User: The target is odorant binding protein 9 from Sirex.

Target sequence: MEKLRLVIILTLCFQTILIRAKLPDWVPPDIIELVAEDKKRCMDEHKVDQATIDKADNGDIPNEQNIKCYMHCMMESFSVIDENGEIEEETFVGFLPEQFQTKARQSLSACANKGGADPCDKLYNTMMCFIPLAPELWYVL

Starting minibinder: MDDVIRRVFEEDPSGEDGEALIEVLRRADPDDWLIRLIPAHIRLIARYERELAETSDGRERGSIRRDLAHAKEFLRQHGRHAIRRAQ

All structures here are computed, and each effect on binding is judged from a model's rating of the interface, not measured.

The first mutant has L37V, A40E, H70F and A71L. Binder L37 and H70 rest on target F95 and E76 respectively, while A40 grazes target E90 and T91, and A71 grazes S79. What happens?

Expert: It is expected to be a far weaker binder, so the start remains the incumbent, the best design so far. No reliable pose emerges. One possibility is that target E90 repels the new glutamate.

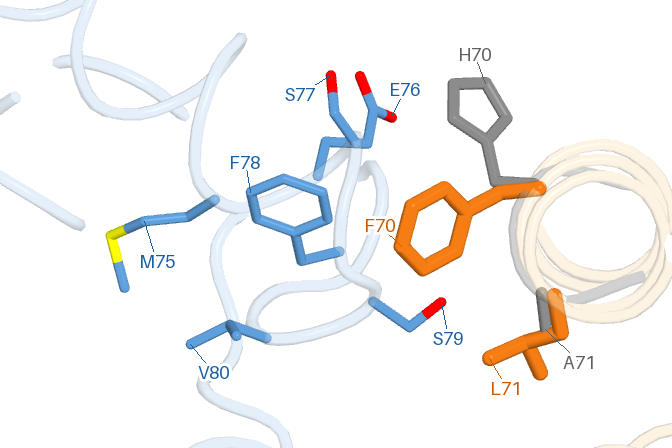
H70F and A71L overlaid on the incumbent's pose near target E76 and S79, with old side chains gray, new ones orange and target residues blue. Each close-up shows one of several predicted models, with close polar atoms joined by dashes; the description keeps to bonds found in a majority of the models.

User: What about W33M, R36H, L37W and H41N? Binder W33 lies against target P28, I31, L34 and F95, and L37 against F95. R36 hydrogen-bonds to the target's G94 and L96 backbone, and H41 to its F78 backbone and S79.

Expert: A large predicted loss, with no dependable placement. Packing and hydrogen-bonding residues change together, so no single edit can be blamed.

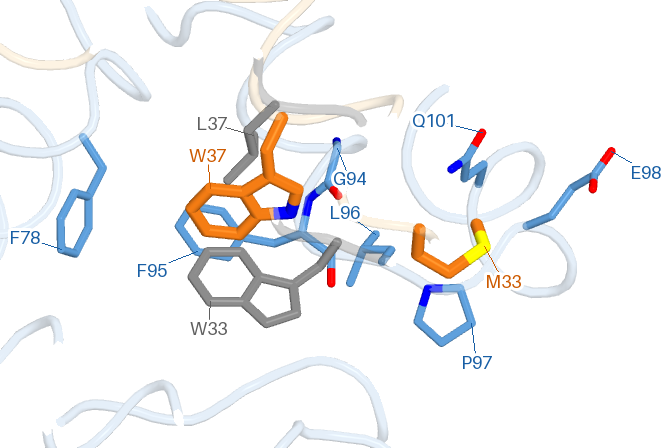
W33M and L37W overlaid on the incumbent's pose near target F78 and F95.

User: And L37F with R66M? L37 touches target F95, and R66 forms a salt bridge with target E83.

Expert: This pair is expected to make a much weaker binder, and its position is uncertain. Methionine cannot keep the salt bridge, which may matter, though the phenylalanine could also contribute.

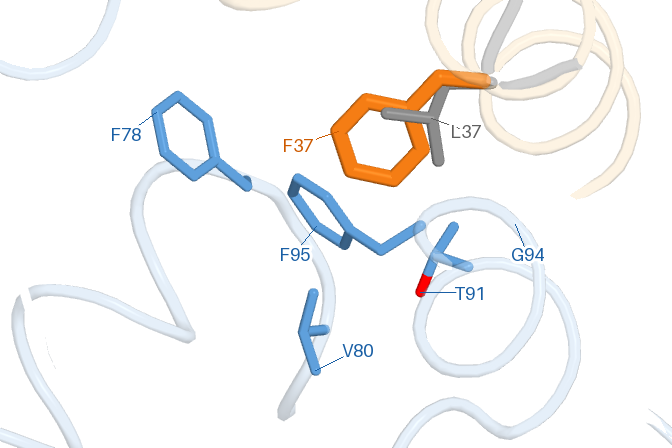
L37F overlaid on the incumbent's pose near target F78, T91 and F95.

User: Next come L44V and R47L. Both old residues meet target E88, L44 by packing and R47 through a salt bridge.

Expert: The predicted loss is large, and no convincing complex forms. Removing a positive partner for target E88 is a plausible cause.

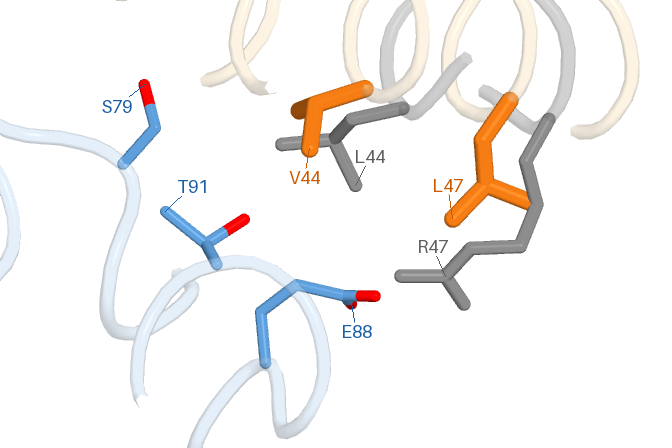
L44V and R47L beside target S79, E88 and T91.

User: How about A40I and Y48R? A40 only brushes target E90 and T91, and Y48 hydrogen-bonds to target E88.

Expert: This mutant is expected to be a stronger binder and becomes the incumbent. I40 packs against target E90 and T91, and R48 forms salt bridges with target D82 and E88, although binder L44 leaves E88. Fuller packing, charge pairing or both may explain it.

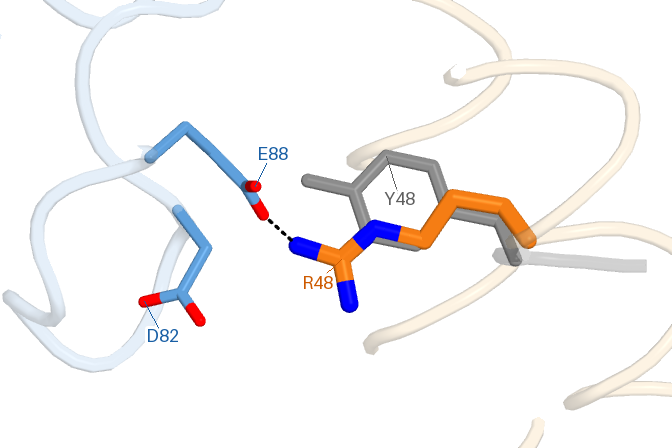
Y48R beside target D82 and E88.

User: Now L37F, R48L, A71L and F74R. L37 contacts target G94 and F95, R48 pairs with D82 and E88, A71 grazes S79, and F74 sits against F78.

Expert: A large loss is predicted, without a trustworthy pose. Giving up salt bridges while putting a charge beside target F78 could be costly.

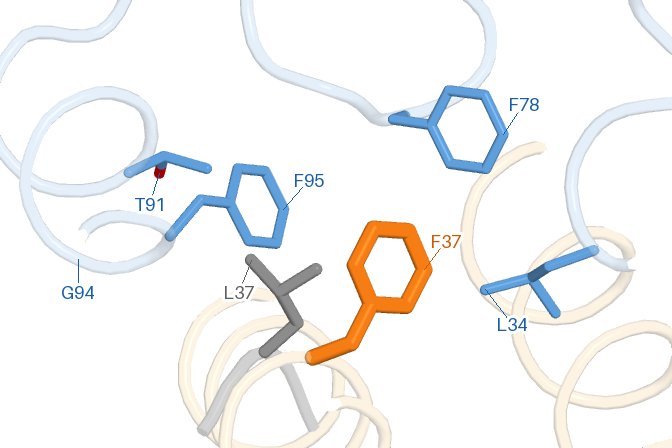
L37F beside target F78, G94 and F95.

User: What do H70R and H78M do? H70 leans on target E76, and H78 on target L34.

Expert: They bring a predicted gain, and both join the incumbent. R70 forms salt bridges with target E76 and E83, and M78 stays against target L34. Binder F74 gains packing on target L34 and F95, while H41 loses target S79. Arginine seems suited to the acidic patch and methionine to the leucine, but their effects are not separated.

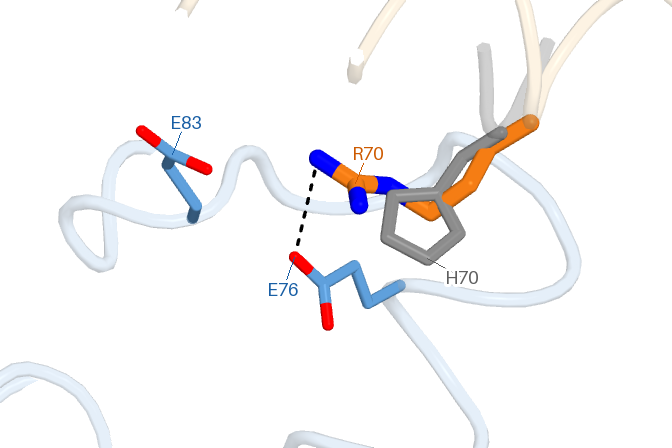
H70R beside target E76 and E83.

User: Then W33S and R48Y? W33 covers target P28, D30, I31, L34 and F95 and hydrogen-bonds to D30. R48 now pairs with target E88 alone.

Expert: The result is expected to be a much weaker binder. S33 just reaches target P28, while Y48 hydrogen-bonds to E88 as it does in the start. Losing the tryptophan's broad packing is the likelier cause.

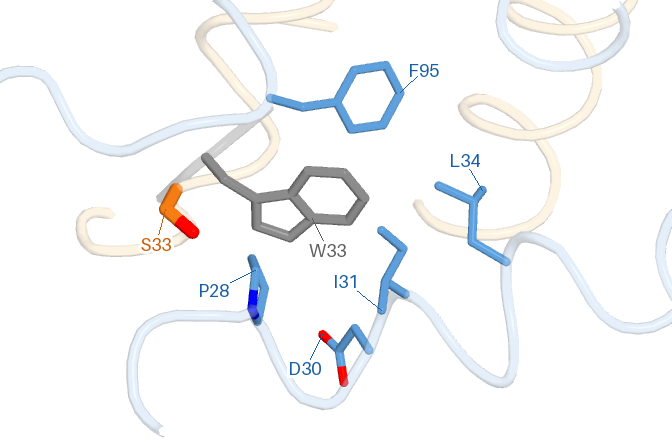
W33S beside target P28, D30, I31, L34 and F95.

User: Consider R36S, L37A, L44I and Q77L. R36 bonds to the target's G94 and L96 backbone, and L37 touches G94 and F95. L44 skims target S79, E88 and T91, and Q77 skims L34 and D38.

Expert: That is a large predicted loss, with no settled pose. The shortened side chains at binder positions 36 and 37 probably give up their hold around target F95.

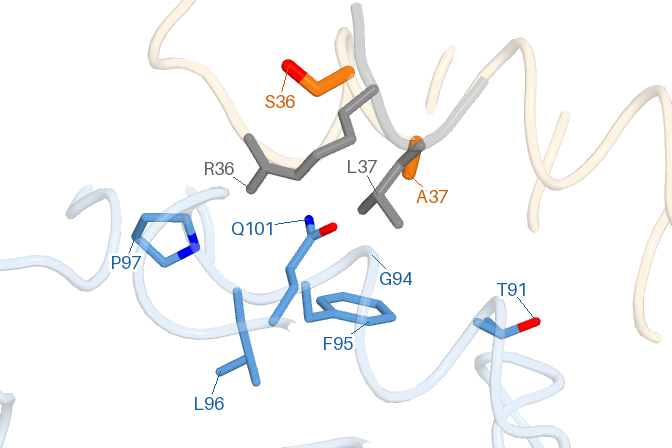
R36S and L37A overlaid on the incumbent's pose near target G94, F95 and L96.

User: What of H41S, R48Y, D67L and H81Q? H41 bonds to the target's F78 backbone, and R48 pairs with E88. D67 touches target D82, near E76 and E83, while H81 contacts target D30, E33 and L34.

Expert: A far weaker binder is expected, and it cannot be placed reliably. Altered hydrogen bonding at binder positions 41 and 81 may contribute.

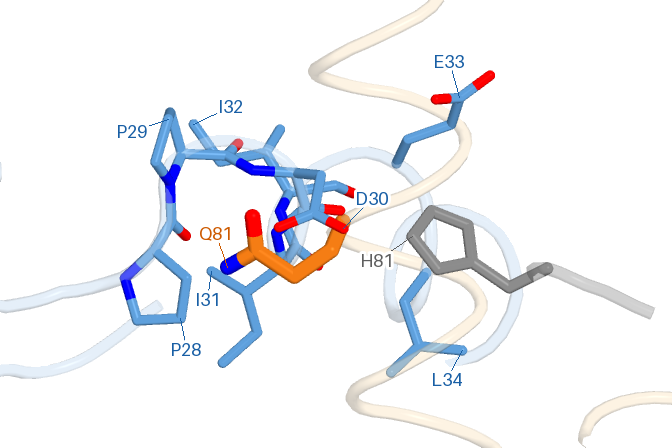
H81Q overlaid on the incumbent's pose near target D30, E33 and L34.

User: Next are W33L, R66K, A71H and R85A. W33 covers the patch around target I31, A71 grazes target S79, and R66 and R85 pair with target E83 and D30 respectively.

Expert: The prediction is a large loss, with the pose unresolved. Leucine may be too small to replace tryptophan, and alanine cannot form a salt bridge.

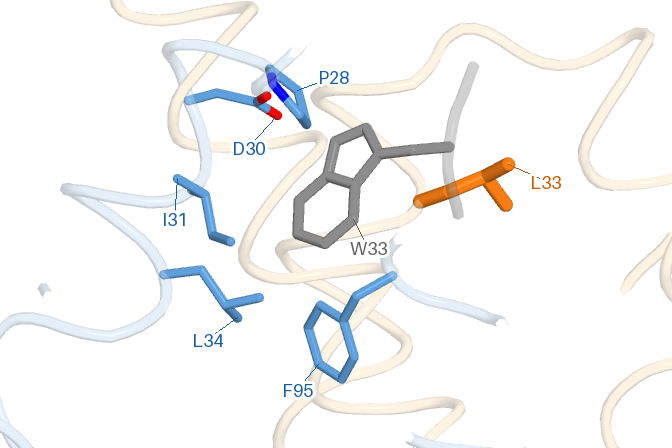
W33L overlaid on the incumbent's pose near target P28, I31 and F95.

User: And H41F with D67R? H41 bonds to the target's F78 backbone, and D67 sits among like charges at target E76, D82 and E83.

Expert: It is expected to be a much weaker binder, with no credible pose. The charge reversal looks attractive, but phenylalanine cannot make the histidine's hydrogen bond, and arginine may not fit. Either could be responsible.

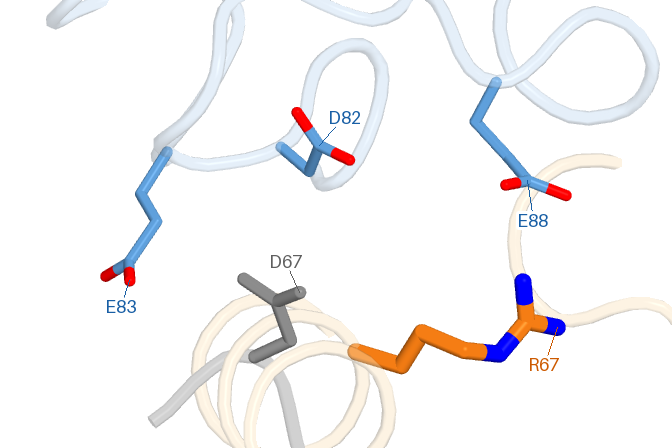
D67R overlaid on the incumbent's pose near target D82, E83 and E88.

User: How do L37V, I40R, D67A and A71L fare? On the target, L37 touches G94 and F95, I40 touches T91, D67 touches D82, and A71 grazes S79.

Expert: They give a large predicted loss. V37 keeps only target F95, R40 meets G94, L71 meets S79, and A67 has no stable partner. Binder W33, R36 and H41 lose hydrogen bonds to target D30, L96 and F78 respectively, suggesting that their helix sits less well.

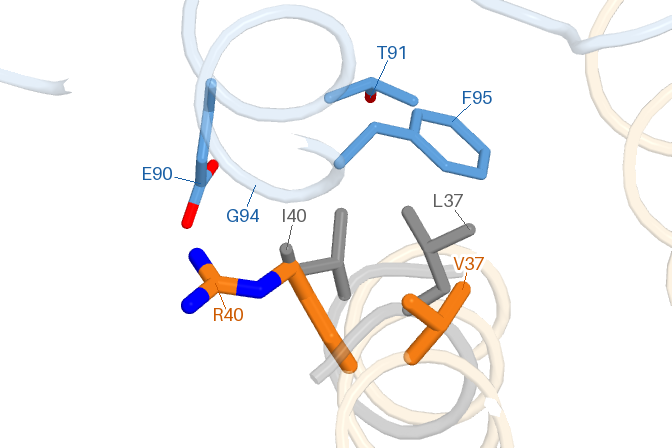
I40R and L37V beside target E90, T91, G94 and F95.

User: What if I40A and R70H restore the starting residues? I40 rests on target T91, and R70 pairs with target E76 and E83.

Expert: Predicted binding is about unchanged, and the incumbent stays. A40 still touches target T91, and H70 touches E76 without the salt bridges. Binder H41 and L44 pick up target T91, and R48 regains D82, perhaps compensating. Neither I40 nor R70 appears essential here.

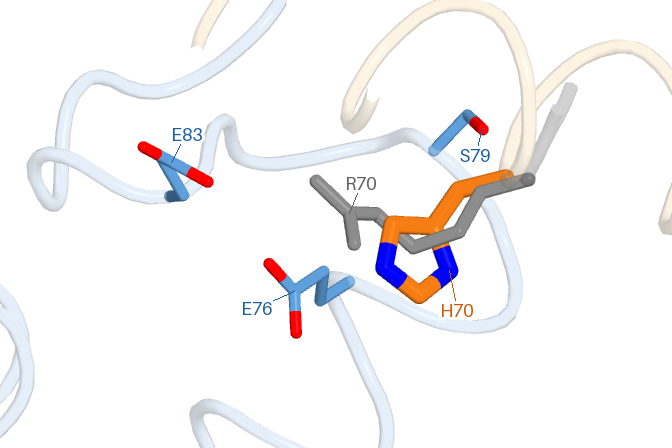
R70H beside target E76, S79 and E83.

User: Now R36A and D67N. R36 bonds to the target's G94 and L96 backbone, and D67 lies against target D82.

Expert: A much weaker binder is expected, and its placement is unclear. Asparagine removes a like charge, but any benefit may be outweighed by losing the arginine's backbone bonds. The aspartate itself could also matter.

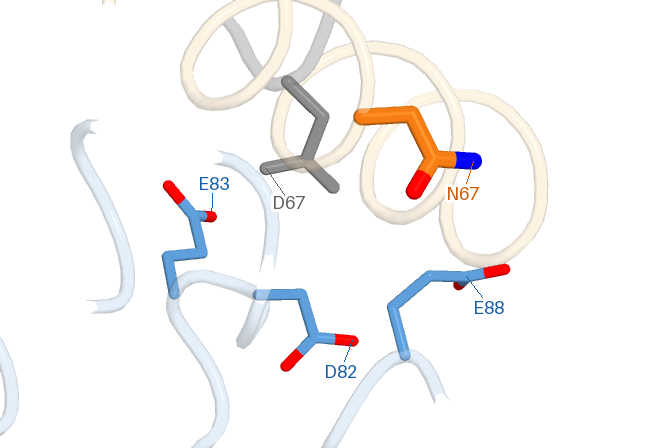
D67N overlaid on the incumbent's pose near target D82, E83 and E88.

User: What about L37W, P39N, R48Y and A71T? L37 touches target G94 and F95, P39 has no lasting contact, R48 pairs with target E88, and A71 grazes target S79.

Expert: A predicted gain makes this the incumbent. W37 packs against target F78 and F95 and hydrogen-bonds to the T91 backbone. T71 bonds to target S79, Y48 to E88, and binder Q77 to the target's L34 backbone, while N39 has no steady partner. W37 and T71 plausibly help by combining packing with hydrogen bonding, though neither is tested alone. The earlier loss with L37W may therefore reflect its companion edits.

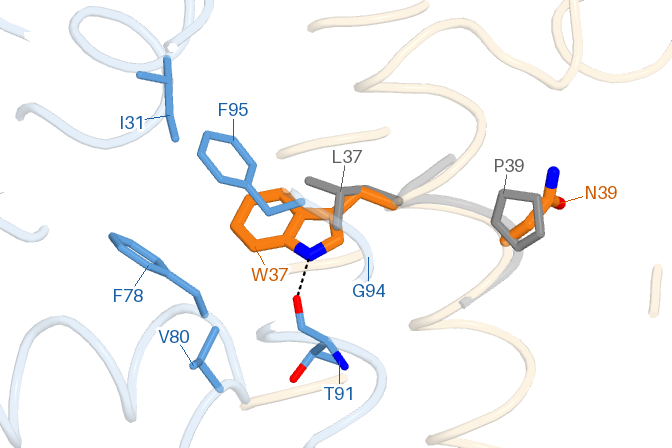
L37W and P39N with target F78, T91, G94 and F95.

User: And T71A with Q77L? T71 hydrogen-bonds to target S79, and Q77 to target D38 and the L34 backbone.

Expert: This mutant is expected to be a weaker binder. A71 hardly reaches target S79, L77 rests on target L34, and binder W37 loses its bond to T91. The new nonpolar contact apparently does not repay the lost hydrogen bonds.

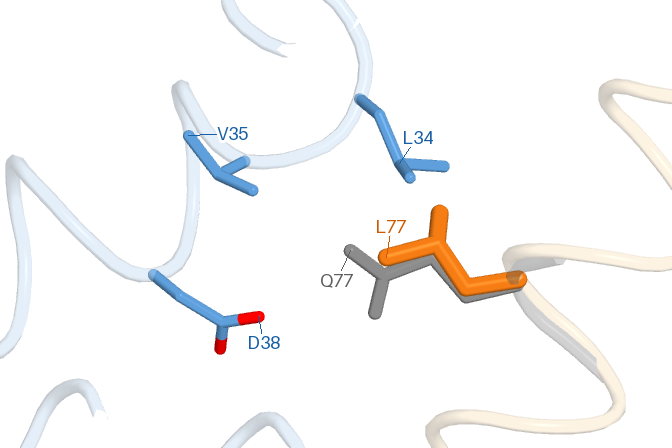
Q77L beside target L34, V35 and D38.

User: How about W37K and Y48K? W37 lies on target F78 and F95 and bonds to the T91 backbone, and Y48 bonds to target E88.

Expert: The predicted loss is large. K37 still touches target F78 and F95 but lacks the backbone bond, K48 forms a salt bridge with E88, and binder W33 loses target D30. A flexible, charged lysine probably suits that aromatic patch poorly.

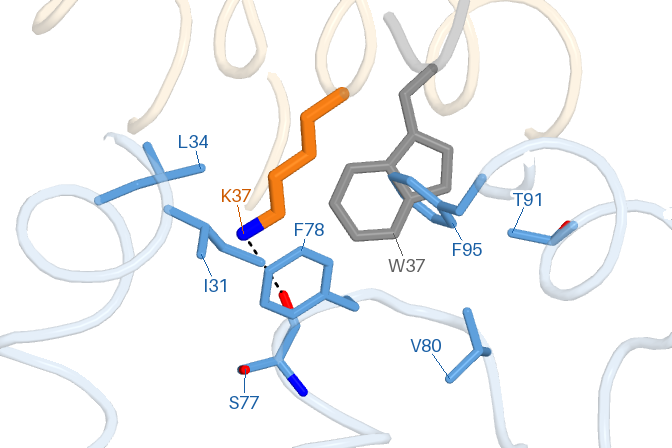
W37K beside target F78, T91 and F95.

User: Which design is best overall, and what does this target want?

Expert: The incumbent carrying L37W, P39N, A40I, H70R, A71T and H78M is best. Its interface is confidently modelled, and it is expected to be a far stronger binder than the start.

Final sequence: MDDVIRRVFEEDPSGEDGEALIEVLRRADPDDWLIRWINIHIRLIARYERELAETSDGRERGSIRRDLARTKEFLRQMGRHAIRRAQ

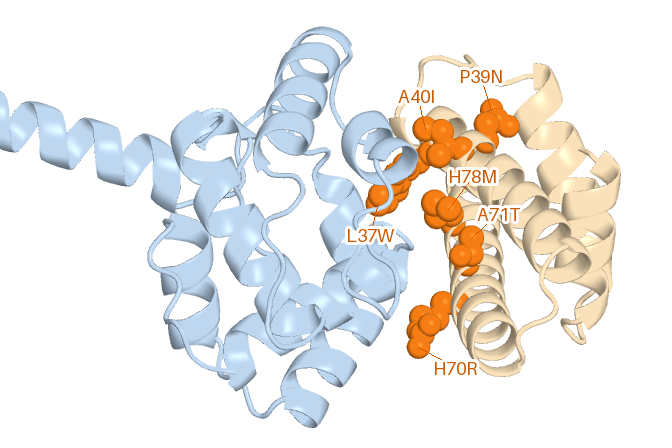
The whole final complex, with the target pale blue, the binder pale orange and side chains that differ from the start as orange spheres.

The predictions favor large nonpolar side chains from the binder's third and fourth helices over target P28, I31, L34, F78 and F95: tryptophans at 33 and 37, supported by F74 and M78. Around these, they favor hydrogen bonds from R36 and H41 to the target backbone, T71 to target S79, and Q77 to target D38. Binder R47, R66 and R70 meet the target's acidic E88, E83 and E76. There is some latitude in the binder, with alanine or isoleucine at 40, tyrosine or arginine at 48, and histidine or arginine at 70.

They disfavor shrinking binder W33, replacing R36 or H41, putting charges at 37 or 74, and swapping salt-bridging arginines for nonpolar residues. No mutant replacing binder D67 gives a predicted gain, despite its acidic neighbours. Because every mutant combines edits, these preferences for individual positions remain inferences.